The target is a TetR family transcriptional regulator from Pseudomonadota.

Target sequence: MEISDLLRHRIIKSRMAQRTEKADEAATDLWAQMAVQIISIVGEDGFNSLYARSVFLTQSAFPWLVAGLVSAQNDRQFLELKTSLEGQTPAEASAANSLLLITFTDILAALIGEQLTTNVLRSAWDIDAAGSLGEELINV

Starting binder sequence: QDFYFLFFFRLFFELRNGGLSPKELLEALIEYFKYEMKKIDDPEERKLITSVFDSAAKVLIRKAEENQ

Folding the sequences together gives this model.
């Protein structure tokens, strides 16, 4: 049992649980925040490749799930995801987005390592500690 | 080993003056990619990893060009 991937999975589940009644809004906020960080590392095309794969895998459990491509600049649009989640109960939407985030970050961790993946999540979802790593990579 | 190469992407901004240049990171990423691709036979996985690597390399090239 890898203790560090259990931590990442707990972080994800906890963040979704904080806003279960508005799981669609929570999902788009979490994805937008995370995408900024990840795009600064692997680029928009890299992010979209990972995202598309994670959606495909998650659709085995949640066939209704739909998501489109995203852009880092002024297009933090997860509108297709949000629309998919809006049609579900809060519990079902929360479960689907939790699995999607877990799936995405499992793939990312296999590529860049568990520690960097977890640090990206902590940075993206904890603004005071994050220091906007994505902006620094872009500006440097 | 994974943590060494990819850890530098993240820690560069947290460790102040401890990070690698974009050129050095690109070189490390290329060596990491060669190493990982030897392990992978699944065509869909190879395609995914190649796409992510190509996109990440372009980010580092842009940053290296901006700093010249």
């Amino acid at each position: 049992m890898e203790i560090s991937d259990l931590l990442r999975h707990r972080i994800i589940k906890s963040r979704m649980a904080q806003r279960t009644e508005k799981a669609d809004e929570a999902a788009t906020d979490l994805w937008a925040q995370m995408a900024v960080q990840i795009i600064s590392i692997v680029g928009e095309d890299g992010f979209n490749s990972l995202y598309a794969r994670s959606v495909f895998l998650t659709q085995s459990a949640f066939p209704w799930l739909v998501a489109g491509l995203v852009s880092a600049q002024n297009d933090r649009q997860f509108l297709e995801l949000k629309t998919s989640l809006e049609g579900q109960t809060p519990a079902e939407a929360s479960a689907a987005n939790s699995l999607l985030l877990i799936t995405f970050t499992d793939i990312l961790a296999a590529l860049i390592g568990e520690q960097l993946t977890t640090n990206v999540l902590r940075s993206a979802w904890d603004i005071d500690a994050a220091g906007s790593l994505g902006e620094e990579l872009i500006n440097v | 080993q994974d943590f060494y190469f990819l850890f530098f992407f993240r820690l560069f901004f947290e460790l102040r003056n401890g990070g690698l240049s974009p050129k050095e990171l690109l070189e490390a990423l290329i060596e990491y990619f060669k190493y990982e691709m030897k392990k992978i036979d699944d065509p869909e996985e190879r395609k995914l990893i190649t796409s992510v690597f190509d996109s990440a390399a372009k980010v580092l090239i842009r940053k290296a060009e901006e700093n010249q």

All structures and binding effects described here were computed, and none was measured.

## Step 1: I49M and N67W

Both edits fell in the binder's third helix, where Ile49 rested against target Leu111 and Asn67 had no stable partner. The modelled interface deteriorated sharply, and the binder could no longer be placed reliably. Flexible methionine may have fitted worse than branched isoleucine, but the bulky tryptophan could also have been responsible. The starting sequence remained the working design.

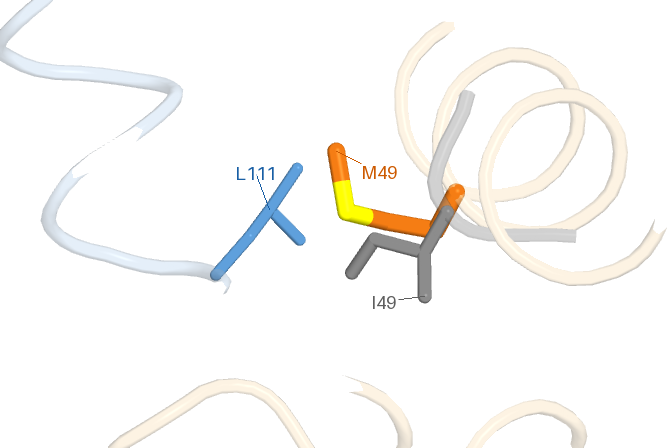
I49M beside target Leu111, with the old side chain in gray, the new one in orange and the target in blue. Throughout, dashed lines are the polar contacts of just the one model drawn; some don't hold up in repeat predictions, and the text doesn't count them.

## Step 2: E36L

Glu36, in the binder's second helix, had no lasting contact with the target. With leucine there, the binder was predicted to bind more tightly, and the edit was kept. The pose shifted, and Leu36 grazed target Leu111. A nonpolar side chain probably suited that neighbour better than a charged one, although so light a contact may not explain the whole gain.

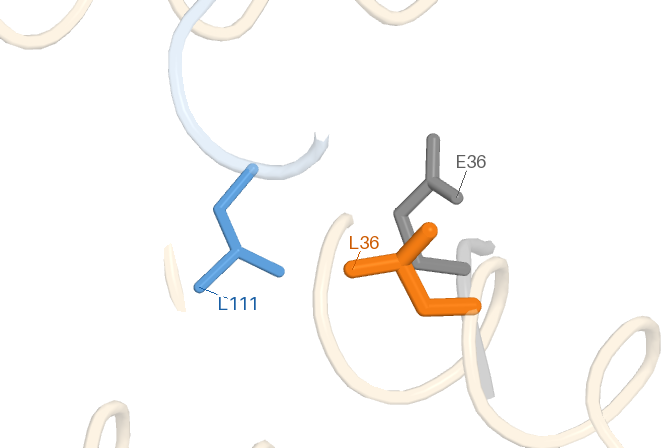
E36L with target Leu111.

## Step 3: F8I

Phe8, in the binder's first helix, had no settled target partner when it was changed to isoleucine. Predicted binding became much weaker, and the edit was dropped. The binder moved, and Ile8 found no partner either, so direct contacts do not explain the loss.

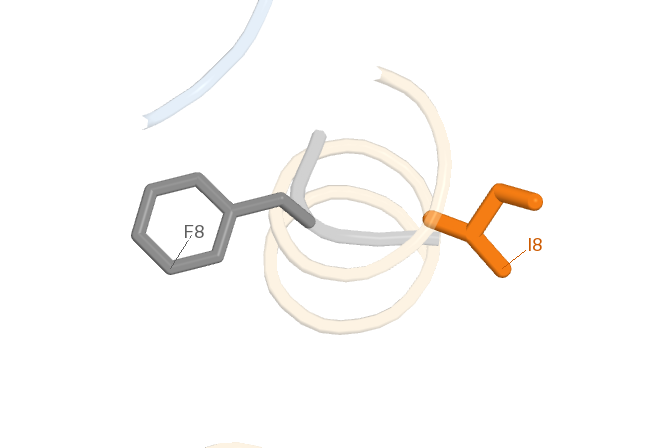
F8I, with the old binder overlaid on the new pose and no target residue near enough to draw.

## Step 4: F9M and S55N

Binder Phe9 lay against target Gln115. Ser55, in the third helix, hydrogen-bonded to the backbone of target Val42 and Gly46 and touched target Asp45. The pair was discarded after the modelled interface deteriorated severely, leaving no dependable pose. Serine's small hydroxyl can approach a backbone closely, and asparagine may have been too large to do the same, though its effect was not separated from that of F9M.

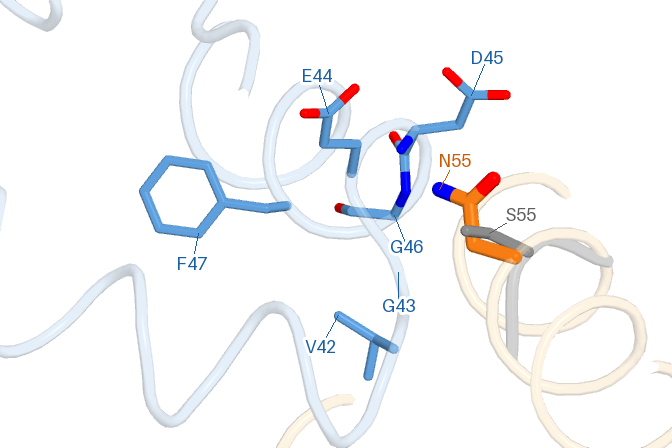
S55N overlaid on the earlier pose, with target residues Val42 through Phe47.

## Step 5: Y32W and A56L

In the binder's second helix, Tyr32 hydrogen-bonded to the backbone of target Leu111. Binder Ala56 sat against target Val42, and their backbones shared a hydrogen bond. The variant was predicted to bind far more weakly and was set aside. No convincing pose emerged. Tryptophan lacks tyrosine's hydroxyl and leucine branches near the helix, so either a lost bond or an awkward fit is plausible.

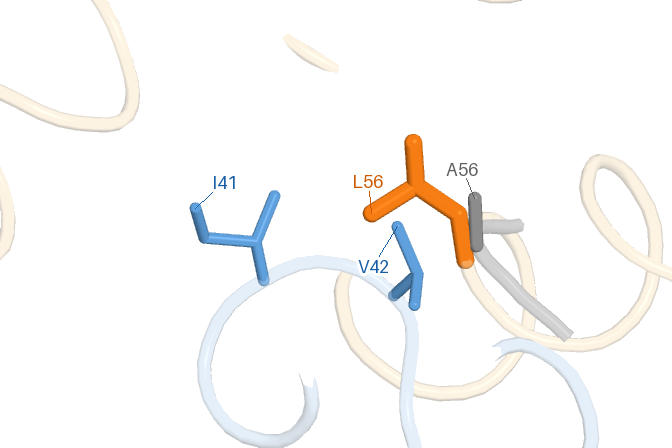
A56L with target Ile41 and Val42.

## Step 6: E44D and A56M

This step shortened binder Glu44, which had no regular partner, and lengthened Ala56, the neighbour of target Val42. The modelled interface improved, and both edits entered the working design. Asp44 still lacked a partner, while Met56 packed against Val42, though without the backbone hydrogen bond in this model. An unbranched, flexible chain may cover the valine well, but neither edit was tried alone. Bulk at position 56 was evidently not enough to explain step 5.

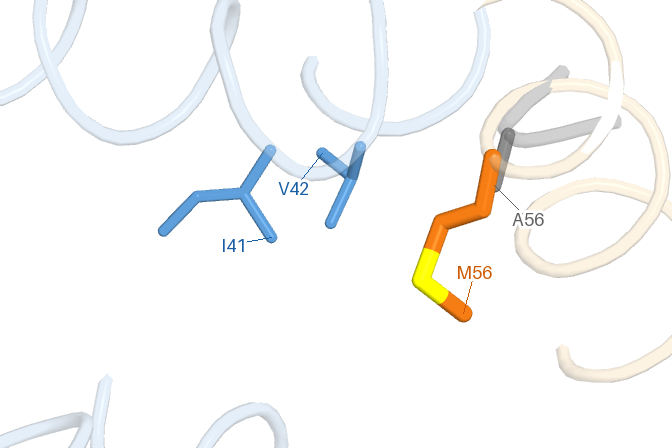
A56M with target Ile41 and Val42.

## Step 7: L36P and L48W

Binder Leu36 lightly touched target Leu111, and Leu48, in the third helix, nestled against target Ser49, Leu50 and Arg53. Replacing both made predicted binding much weaker, and neither edit was kept. The pose became too uncertain to read contacts from. Proline tends to break helices, and tryptophan may have overfilled the space that leucine occupied.

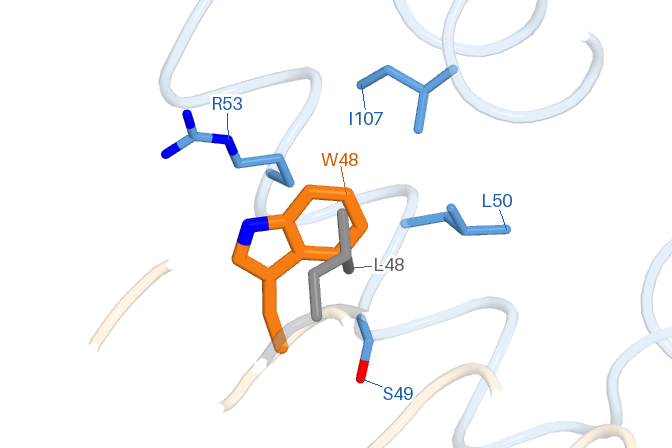
L48W with target Ser49, Leu50, Arg53 and Ile107.

## Step 8: F33E, E45D and F53V

Binder Phe33 and Glu45 had no consistent target contacts, and Phe53 only brushed target Leu111. The variant was predicted to bind more tightly and became the working design.

Asp45 formed a salt bridge with target Arg53, while Glu33 and Val53 made no steady contact. In the first helix, Tyr4 gained target Ile112 and Gly113, Phe5 traded Gly113 for Leu133, and Phe12 left Leu116. The shorter acid may have positioned its charge better for the arginine, but the credit belongs to the three edits together.

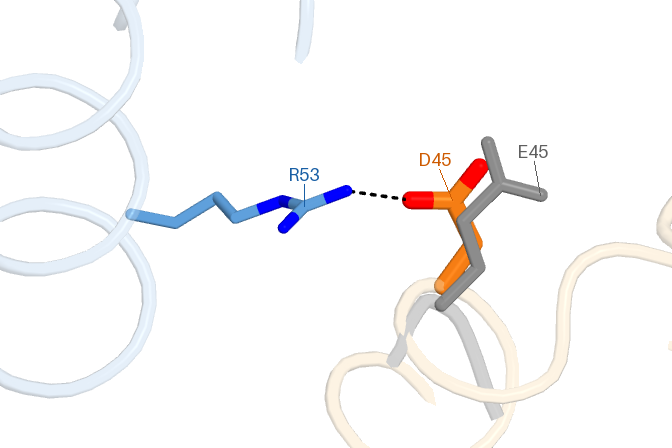
E45D with target Arg53.

## Step 9: Q1N, Y4D and S51N

Gln1, at the binder's tip, grazed target Glu114. Tyr4 hydrogen-bonded to the backbone of target Ala110 and covered Leu111, Ile112 and Gly113, while binder Ser51 hydrogen-bonded to target Ser49. The modelled interface deteriorated, so the working design stood.

In the shifted pose, Asn1 and Asp4 had no partners, Asn51 only skimmed Ser49, and the first helix lost target Leu133, Leu137 and Val140. Putting a small charged group where a ring had covered a nonpolar patch was a likely contributor.

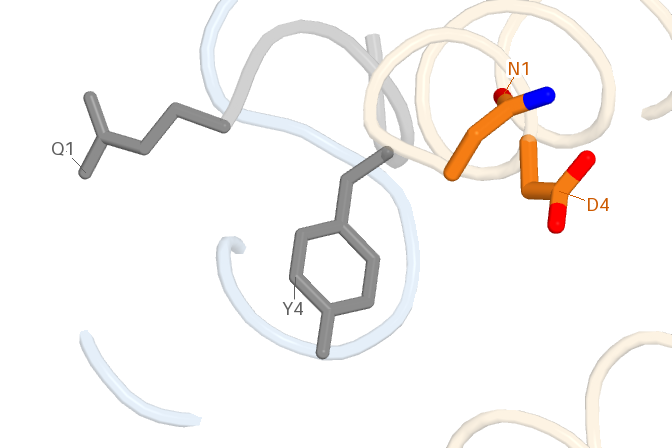
Y4D and Q1N, with the old binder overlaid on the new pose and no target residue near enough to draw.

## Step 10: V59I

Val59, in the binder's third helix, lightly touched the target from Ile39 to Gly43. Adding a single carbon weakened predicted binding greatly, and valine stayed. Ile59 packed against Gly43 and the pose shifted. Binder Phe9 gained target Leu116, but Tyr4 lost its hold on Ala110, Leu111 and Ile112. The extra bulk may have disturbed how the whole binder sat.

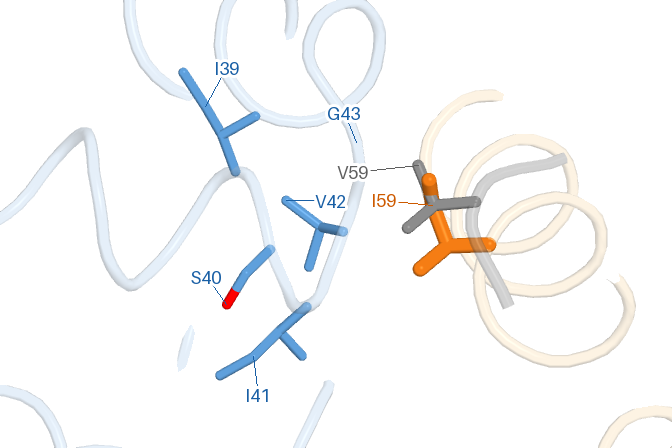
V59I with target residues Ile39 through Gly43.

## Step 11: Y4F and F9K

Binder Tyr4 hydrogen-bonded to the target's Ala110 backbone and lay over Leu111, Ile112 and Gly113. Binder Phe9 now rested on target Leu133 and Leu137. With both replaced, the modelled interface improved, and the pair was carried forward.

Phe4 kept the packing without the hydrogen bond, suggesting that the ring mattered more than the hydroxyl. Lys9 had no stable partner. The first helix gave up target Leu133, Leu137 and Val140, while Phe12 gained target Ile41. Those lost contacts appear to have been dispensable, although the gain cannot be assigned to either edit.

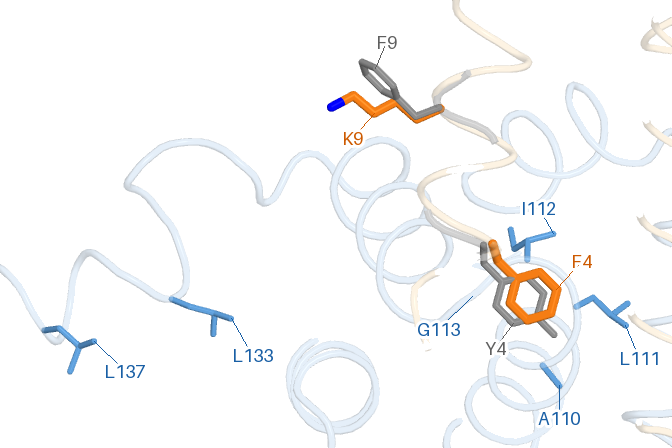
Y4F and F9K with target Ala110 through Gly113, Leu133 and Leu137.

## Step 12: D2N and L25A

Binder Asp2 just reached target Gln115, and Leu25, in the second helix, had no regular target contact. This variant was predicted to bind much more weakly and was not retained.

Contacts at the edited positions were unchanged. Binder Lys58 gained a salt bridge with target Asp45, but Phe4 and Leu36 lost target Leu111, and Asp44 lost a backbone hydrogen bond to target Arg53. Leu25 may have supported the binder's own fold, which would allow such distant effects.

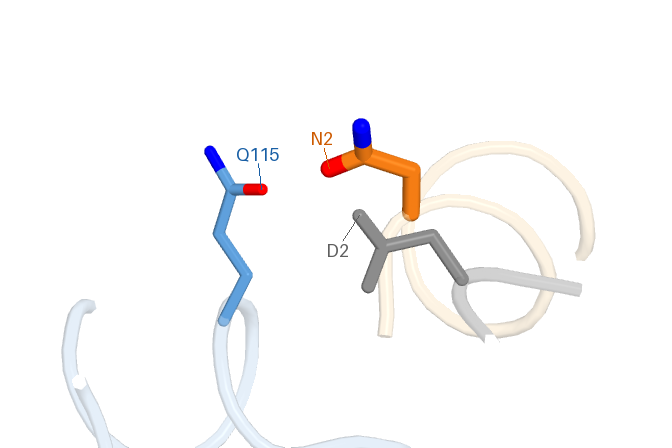
D2N with target Gln115.

## Step 13: F8I, K38A and S51E

By now, binder Phe8 packed against target Ile112 and Leu116. Lys38 had no target partner, and Ser51 hydrogen-bonded to target Ser49. The modelled interface deteriorated badly, and all three edits were dropped.

Glu51 kept the hydrogen bond and Ala38 stayed out of contact, but Ile8 only grazed its two neighbours. Binder Phe4 lost target Gly113, and the backbone hydrogen bonds of Asp44 and Met56, both present in the working design, disappeared. Given step 3, losing the ring at position 8 was the likeliest cause.

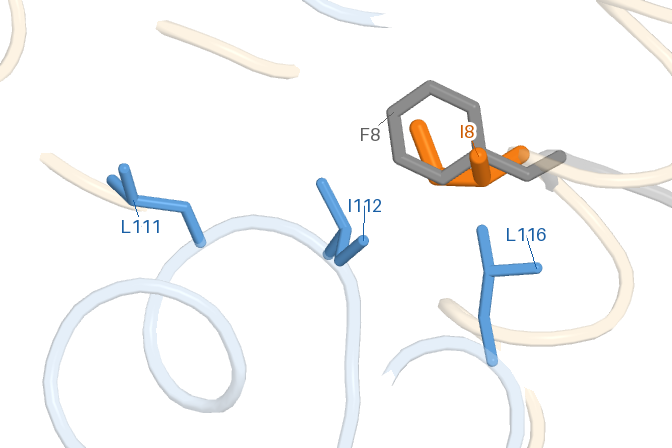
F8I with target Leu111, Ile112 and Leu116.

## Step 14: K34Q and I49V

Binder Lys34 had no steady target contact, and Ile49 now only brushed target Leu111. Predicted binding was essentially unchanged, and the working design was left as it was. Gln34 found no partner, and Val49 made the same light contact. A smaller branched residue thus seemed adequate at this position.

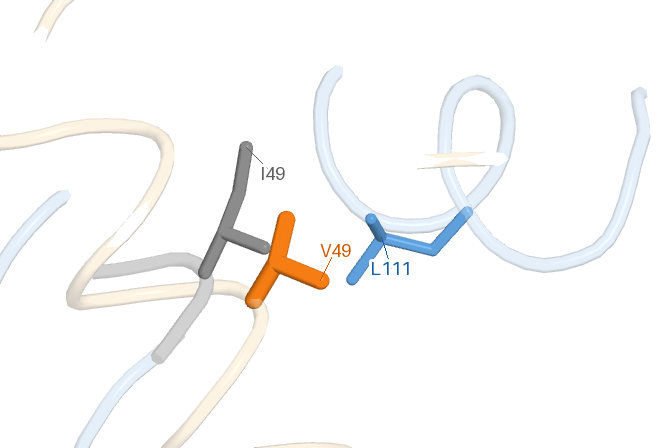
I49V with target Leu111.

## Step 15: V59I

This edit returned on the newer working design, where binder Val59 rested on target Gly43. The modelled interface again deteriorated sharply, and the edit was discarded. Ile59 packed against target Ile41, Val42 and Gly43, but binder Asp44 lost its backbone hydrogen bond to target Arg53. As in step 10, closer packing here came with a loss elsewhere, which suggests there was little room to spare.

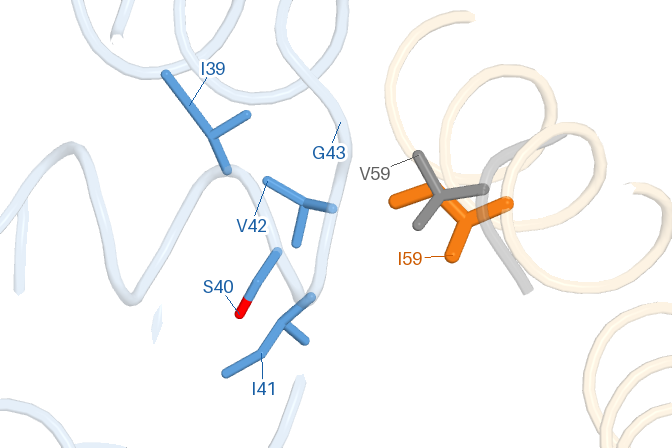
V59I with target residues Ile39 through Gly43.

## Step 16: F8I and I40T

Binder Phe8 lay on target Ile112 and Leu116, while Ile40, in a binder loop, had no stable target partner. Predicted binding was far weaker, so both original residues stayed.

Ile8 kept only a faint contact with Leu116, and Thr40 made none. Binder Lys58 paired with target Asp45, but the backbone hydrogen bonds of Asp44 and Met56 were lost. Every variant with F8I had fared poorly, even when Phe8 lacked a target contact, so its ring may also brace the binder itself.

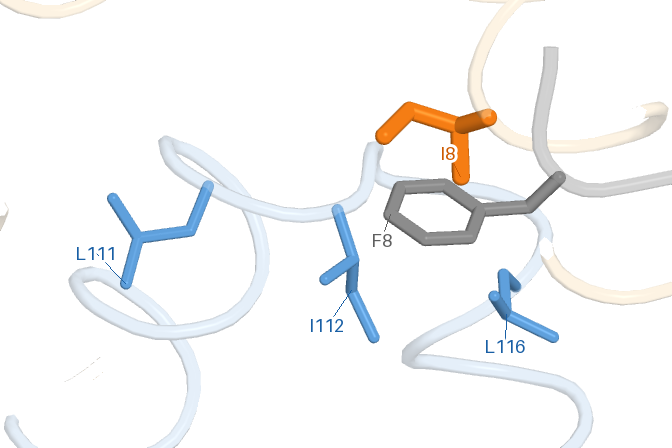
F8I with target Leu111, Ile112 and Leu116.

## Step 17: S51E

Binder Ser51, hydrogen-bonded to target Ser49, was this time replaced alone. The modelled interface was about as good as before, and the edit was not adopted. Glu51 preserved the bond, and the first helix regained target Leu133, Leu137 and Val140 without clear benefit. S51E was therefore unlikely to have driven the loss in step 13.

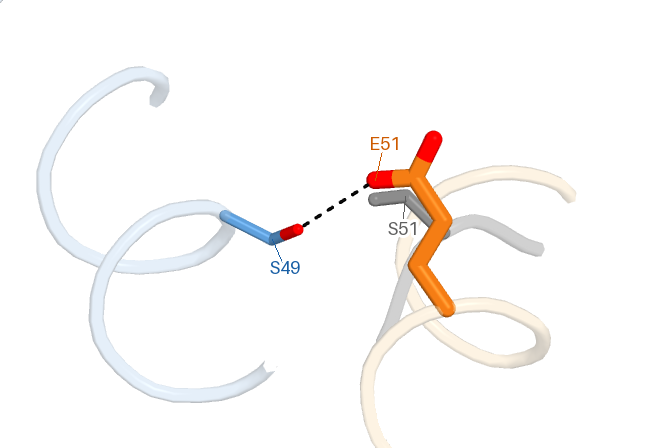
S51E with target Ser49.

## The final design

The best design was the one from step 11, carrying Y4F, F9K, F33E, E36L, E44D, E45D, F53V and A56M. It had a confidently modelled interface and was predicted to bind far more tightly than the starting design.

Final sequence: QDFFFLFFKRLFFELRNGGLSPKELLEALIEYEKYLMKKIDDPDDRKLITSVVDSMAKVLIRKAEENQ

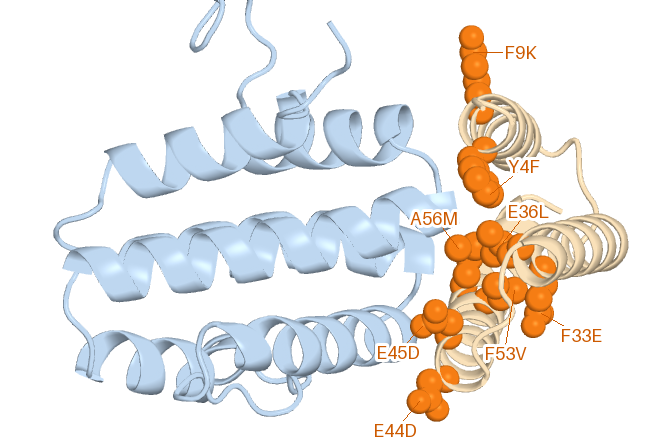
The final complex, with the target in pale blue, the binder in pale orange and side chains that differ from the start as orange spheres.

## What this target wants

The predictions favor nonpolar cover over target Leu111, Ile112, Gly113 and Leu116. The binder supplied aromatic rings at positions 4, 5 and 8, and leucine at 36. Tyr32 added a hydrogen bond to the Leu111 backbone, and Phe12 reached target Ile41.

Along the third helix, they favor nonpolar Leu48, Val52, Met56 and Val59 against target Val42, Gly43 and Leu50. Polar groups completed this face: Asp45 paired with target Arg53, serine or glutamate at 51 bonded to target Ser49, and the small Ser55 bonded to the backbone of target Val42 and Gly46.

The clearest edits to avoid are isoleucine at binder positions 8 and 59, each unfavorable on its own. Charge at 4, proline at 36, alanine at 25 and larger residues at 32, 48 or 55 also look risky, though each was tried only alongside other edits. Extra contact with target Leu133, Leu137 and Val140 brought no clear predicted advantage.